# Nanobody edits against a Chitinophaga eiseniae nucleotidyl transferase domain protein

The nanobody covers a surface of strands and adjoining helices on the polymerase nucleotidyl transferase domain-containing protein of Chitinophaga eiseniae. Phenylalanine and leucine side chains form a hydrophobic patch there, bordered by polar and charged residues. All structures and binding outcomes described here are computed, not measured.

Target sequence: MDLETIIQELKIVESNLVSIKPSIECYLFGSILTNPQLANDIDVLILYEDNRLLDIVKHEFNLLSTYYPIHLSCFTFSEQRELNFVKGQKALKIFSL

Starting nanobody: QVQLQESGGGLVQPGGSLRLSCIASGRTSSIFIVGWFRQVPGKERTFVSGILWDGGSPYYVNSVKGRFTISRDRAKNTVYLQMNSLKPEDTAVYYCAAFLRNSSERYWGQGTQVTVSS

Numbering is sequential along each chain and follows no antibody scheme. Initially, binder Phe32, Ile33, Leu52, Tyr59 and Phe99, with framework Phe37 and Phe47, cover target Phe29, Phe75, Leu83 and Phe85. Binder Arg101 pairs its backbone with that of target Cys74, and binder Arg106 forms salt bridges with target Glu79 and Glu82.

## L52I and S104A

In CDR2, Leu52 rests against target Phe29, Phe85 and Gln89, while Ser104 in CDR3 grazes target Tyr48 and Glu79. With L52I and S104A, predicted affinity is higher, and this design becomes the running best. Ile52 keeps the same partners, and Ala104 stays peripheral. Binder Phe99 reaches target Glu79 as Arg106 releases it, and binder Ser57 loses a hydrogen bond to target Gln89. Isoleucine may fit better, although this pair cannot separate the edits.

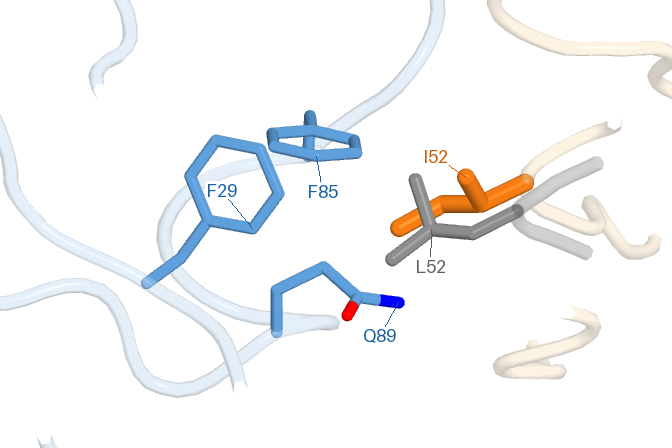
L52I beside target Phe29, Phe85 and Gln89, with the old side chain gray, the new one orange and target residues blue. Throughout, dashed lines are the polar contacts of just the one model drawn; the description keeps to bonds found in a majority of the models.

## G55S and N102T

G55S alters a CDR2 glycine with no lasting target contact, and N102T alters a CDR3 asparagine that touches target Lys58 and makes a backbone hydrogen bond to it. Predicted affinity is higher, so both edits carry forward. Ser55 stays off the target, and Thr102 retains the backbone bond. Binder Ser57 recovers its hydrogen bond to target Gln89, which Tyr59 now also touches. The benefit may come indirectly from loop positioning.

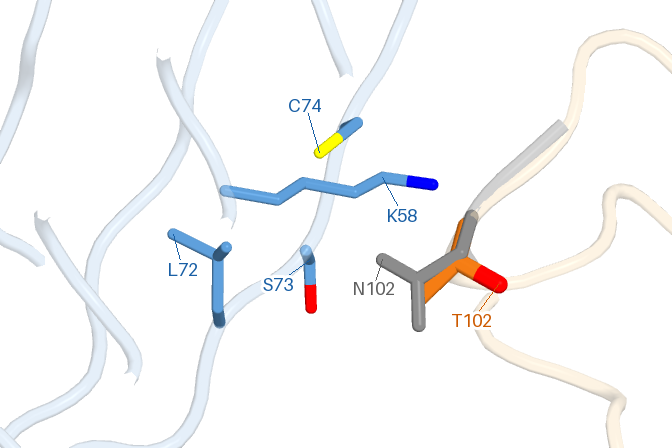
N102T near target Lys58, Leu72, Ser73 and Cys74.

## I52Y

I52Y puts an aromatic ring where binder Ile52 meets target Phe29, Phe85 and Gln89. The design has much lower predicted affinity than the running best and is dropped. No reliable binding arrangement emerges, plausibly because tyrosine is too bulky for this space.

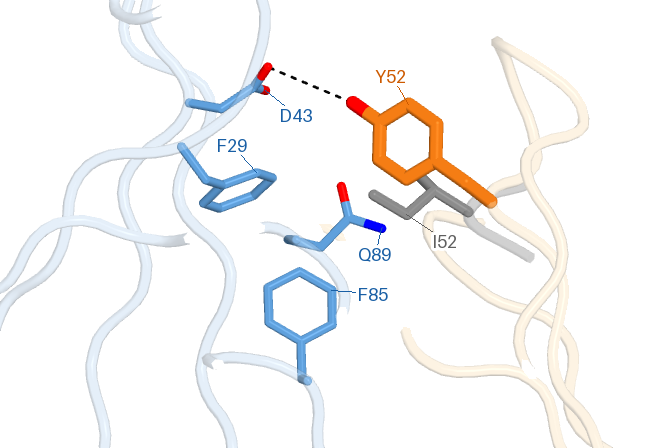
I52Y with target Phe29, Asp43, Phe85 and Gln89.

## I52L

I52L returns leucine to the place Ile52 occupies against target Phe29, Phe85 and Gln89. Predicted affinity is lower, and isoleucine stays. Leucine reaches the same partners, but binder Ser57 loses its backbone hydrogen bond to target Gln89. Isoleucine branches closer to the backbone, which may hold CDR2 in a more suitable shape.

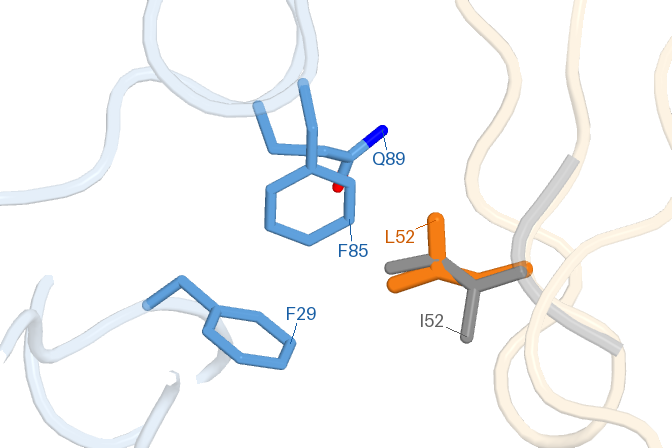
I52L against target Phe29, Phe85 and Gln89.

## Y59S and A104Y

Tyr59 in CDR2 hydrogen-bonds to the backbone of target Leu83 and lies against Phe85, Gly88 and Gln89, while binder Ala104 skims target Tyr48, Thr76 and Glu79. Together, Y59S and A104Y give much lower predicted affinity, and neither is kept. The nanobody cannot be placed with confidence. Loss of the ring at 59, crowding at 104, or both could be responsible.

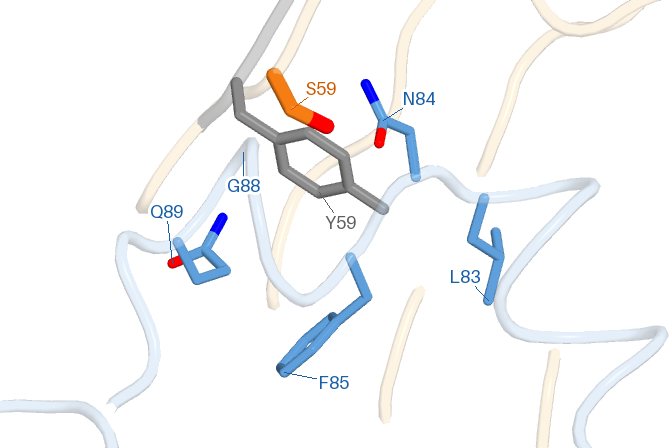
Y59S beside target Leu83, Phe85, Gly88 and Gln89.

## Y59N

Y59N alone replaces the tyrosine that spans the target from Leu83 to Gln89. Predicted affinity is much lower, leaving the running best in place. The modelled complex is uncertain. Asparagine can form hydrogen bonds, but it is probably too short to reach the target backbone and has no ring to cover Phe85.

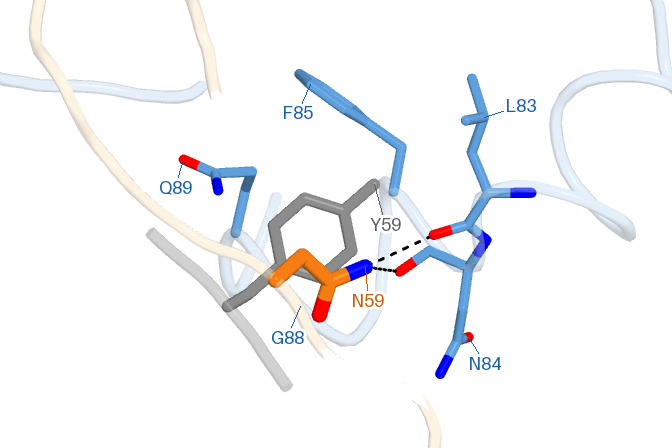
Y59N beside target Leu83, Phe85, Gly88 and Gln89.

## P58R

Binder Pro58 in CDR2 only brushes target Gln89. With P58R, predicted affinity is much lower, so proline remains. Arginine makes similarly marginal contact, while binder Ser57 loses its backbone bond to target Gln89 and binder Phe37 leaves target Leu83. Proline's rigidity may help position the residues that engage the target.

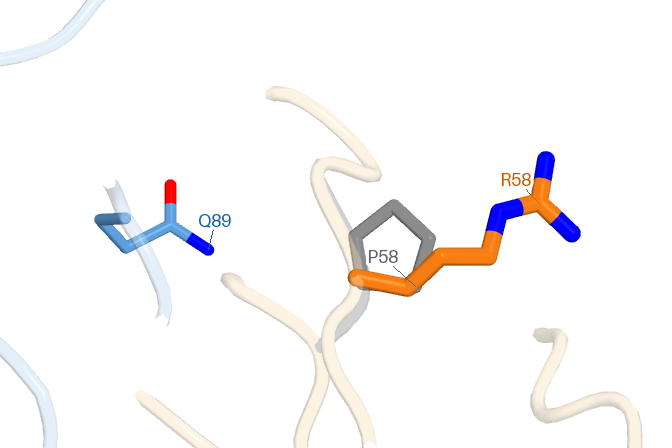
P58R next to target Gln89.

## D54T and T102Y

D54T changes a CDR2 aspartate that lightly touches target His71, and T102Y changes the CDR3 threonine with a backbone bond to target Lys58. The pair has lower predicted affinity and is set aside. Thr54 has no persistent contact, whereas Tyr102 keeps the bond and adds contact with target Leu72. These contacts do not clearly explain the decline.

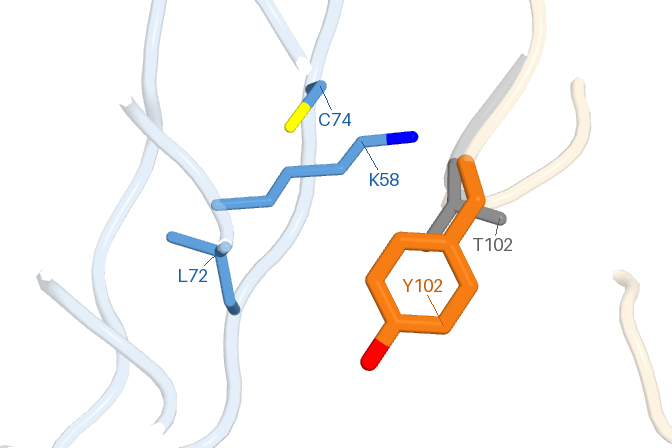
T102Y with target Lys58, Leu72 and Cys74.

## F99Y

F99Y adds a hydroxyl to the CDR3 ring lying against target Glu79 and Leu83. Predicted affinity is higher, making this the running best. Tyr99 contacts target Phe75, Glu79, Glu82 and Leu83 and hydrogen-bonds to Glu82. Binder Arg106 settles against those glutamates and bonds to target Ser78, although Thr102 loses its backbone bond to target Lys58. Tyrosine appears to suit this boundary between hydrophobic and acidic surface.

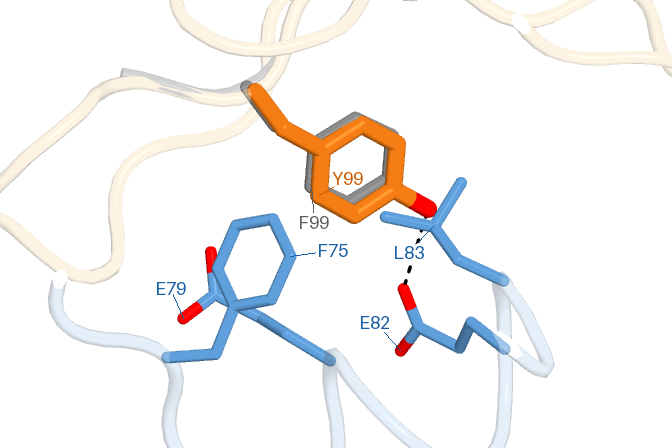
F99Y among target Phe75, Glu79, Glu82 and Leu83.

## A104S

A104S restores serine where binder Ala104 skirts target Tyr48, Thr76 and Glu79. Predicted affinity is essentially unchanged, and alanine is retained. Serine makes the same faint contacts, and binder Arg106 loses some contact with target Glu82. Either small residue seems acceptable, suggesting that L52I supplied the benefit in the first design.

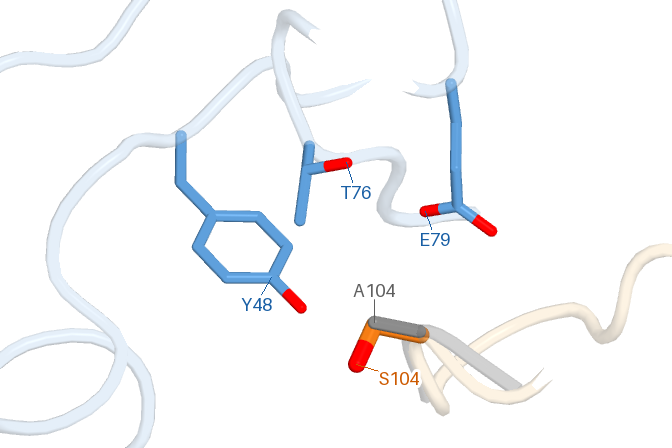
A104S near target Tyr48, Thr76 and Glu79.

## F32W

Phe32 in CDR1 nestles among target Phe29, Ser73, Phe75 and Phe85. Enlarging it through F32W gives lower predicted affinity, so the edit is discarded. Tryptophan keeps those partners and also reaches target Leu45. The contacts alone do not account for the result, though the larger ring may strain a close fit.

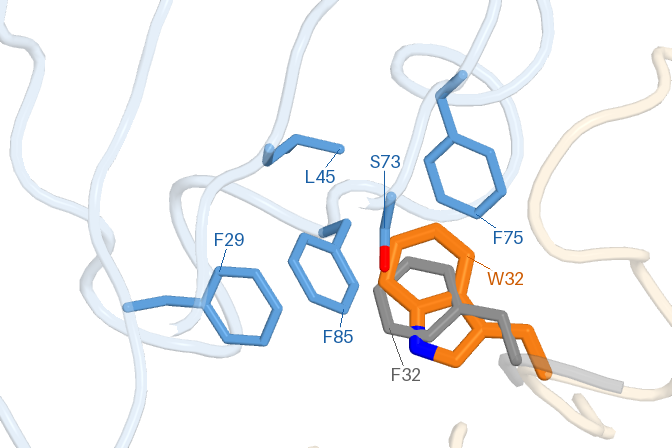
F32W among target Phe29, Leu45, Ser73, Phe75 and Phe85.

## Y99N and A104N

Y99N removes the ring that meets target Phe75, Glu79, Glu82 and Leu83, while A104N enlarges the alanine at the fringe of target Tyr48, Thr76 and Glu79. Predicted affinity is much lower, and the running best stands. No dependable pose results. Losing the tyrosine is a plausible cause, but the edits are not separated.

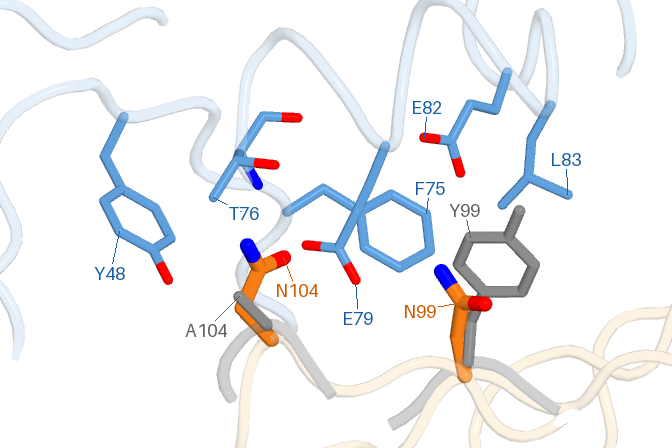
Y99N and A104N laid onto the earlier design's pose, near target Tyr48, Phe75, Glu79, Glu82 and Leu83.

## Y99H

Y99H substitutes a smaller, more polar ring for the tyrosine that covers target Phe75 and Leu83 and bonds to Glu82. This design is dropped, with much lower predicted affinity. His99 touches only target Leu83, and binder Arg106 loses its Ser78 bond and its close fit against the target glutamates. Histidine probably lacks the reach to bridge these surfaces.

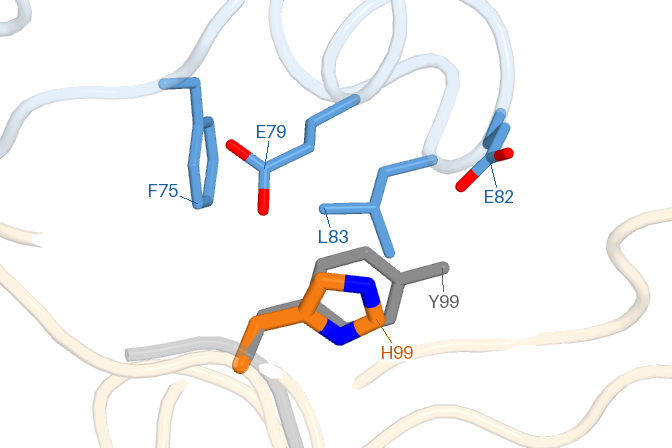
Y99H with target Phe75, Glu79, Glu82 and Leu83.

## Y99N and R106Y

Binder Tyr99 and Arg106 both engage target Glu82, by a hydrogen bond and a salt bridge respectively, and Arg106 also bonds to target Ser78. Under Y99N and R106Y, predicted affinity is much lower, and neither edit carries forward. The nanobody's placement is unresolved. The acidic helix likely loses its partners, though each edit's share is unknown.

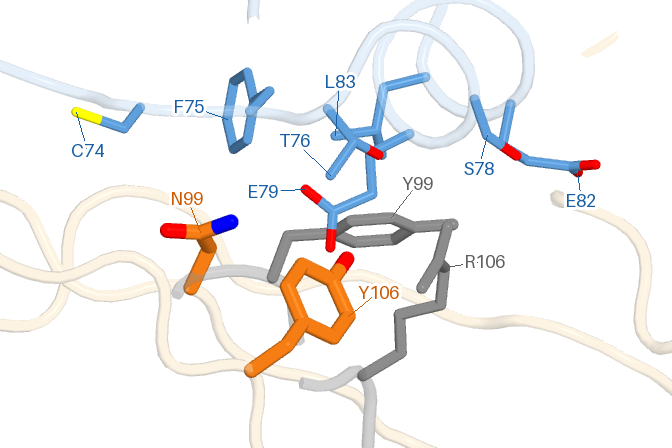
Y99N and R106Y beside target Phe75, Ser78, Glu79, Glu82 and Leu83.

## F32Y

F32Y adds a hydroxyl to the CDR1 ring surrounded by target Phe29, Ser73, Phe75 and Phe85. Predicted affinity is much lower, so phenylalanine stays. Tyr32 retains only Ser73 and Phe75. Binder Ile52 loses target Phe29 and Gln89, and binder Phe37 shifts from target Leu83 to Glu82. Burying a hydroxyl in this largely nonpolar site is probably costly enough to displace the interface.

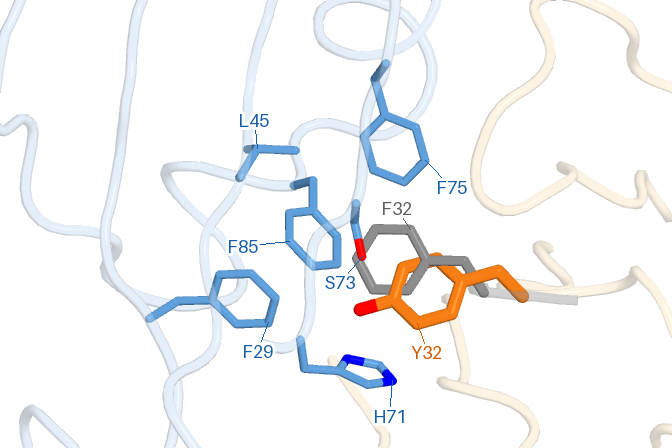
F32Y among target Phe29, Leu45, His71, Ser73, Phe75 and Phe85.

## Y99F and T102N

Y99F removes the hydroxyl bonded to target Glu82, and T102N replaces the threonine resting on target Lys58. This double reversion has lower predicted affinity and is not adopted. Phe99 keeps its other partners but loses Glu82, and Asn102 only grazes Lys58. Binder Arg106 gives up the contacts it gained with F99Y. This fits a useful role for the hydroxyl, although T102N may contribute.

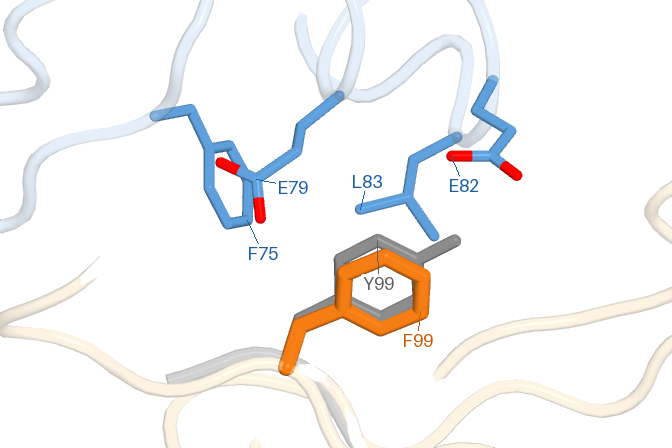
Y99F with target Phe75, Glu79, Glu82 and Leu83.

## I33V

I33V shortens the CDR1 isoleucine that sits against target Phe75, Leu83 and Phe85. Predicted affinity is higher, and the edit joins the running best. Val33 keeps the same partners, while binder Arg106 loses some contact with target Glu82 but preserves the salt bridge. The contacts offer no clear explanation, though valine may ease crowding.

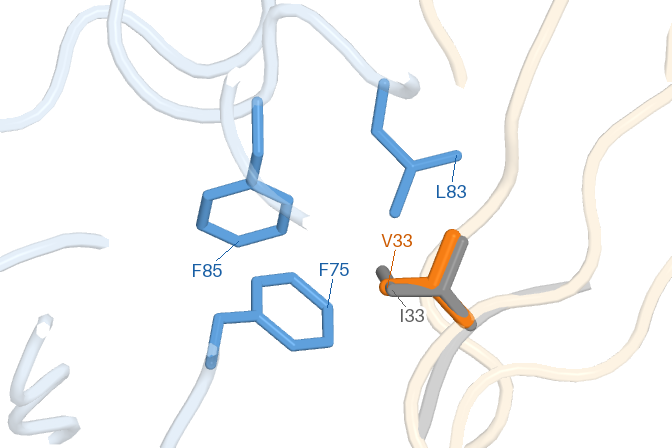
I33V against target Phe75, Leu83 and Phe85.

## I33V, L52I, G55S, F99Y, N102T and S104A together

The best design overall combines these edits. Its predicted affinity is much higher than that of the starting nanobody, and its interface is modelled with confidence.

Final nanobody: QVQLQESGGGLVQPGGSLRLSCIASGRTSSIFVVGWFRQVPGKERTFVSGIIWDSGSPYYVNSVKGRFTISRDRAKNTVYLQMNSLKPEDTAVYYCAAYLRTSAERYWGQGTQVTVSS

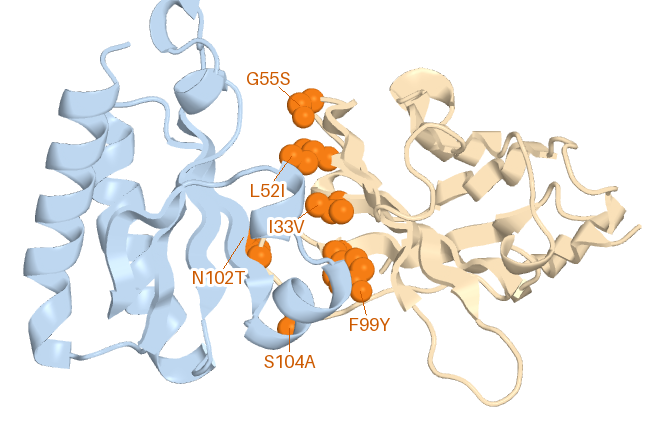
The final complex, with the target pale blue, the binder pale orange and side chains that differ from the start as orange spheres.

The predictions favor closely sized, nonpolar side chains over target Phe29, Phe75, Leu83 and Phe85. In the binder, that means phenylalanine at 32, valine at 33 and isoleucine at 52, alongside framework Phe37 and Phe47. At the edges of the patch they favor tyrosines, whose rings cover surface while their hydroxyls can find partners: Tyr59 bonds to the target's Leu83 backbone, and Tyr99 to its Glu82. Binder Ser57, Arg101 and Arg106 supply polar links to target Gln89, the Ser73–Cys74 strand and the acidic helix, although none is edited alone. Proline is preferred to arginine at binder position 58, and alanine or serine serves at 104.

The predictions disfavor a larger or hydroxylated ring at 32, tyrosine at 52, and shorter polar replacements at 59 or 99. On this surface, shape and well-partnered polar groups appear to matter more than added contact.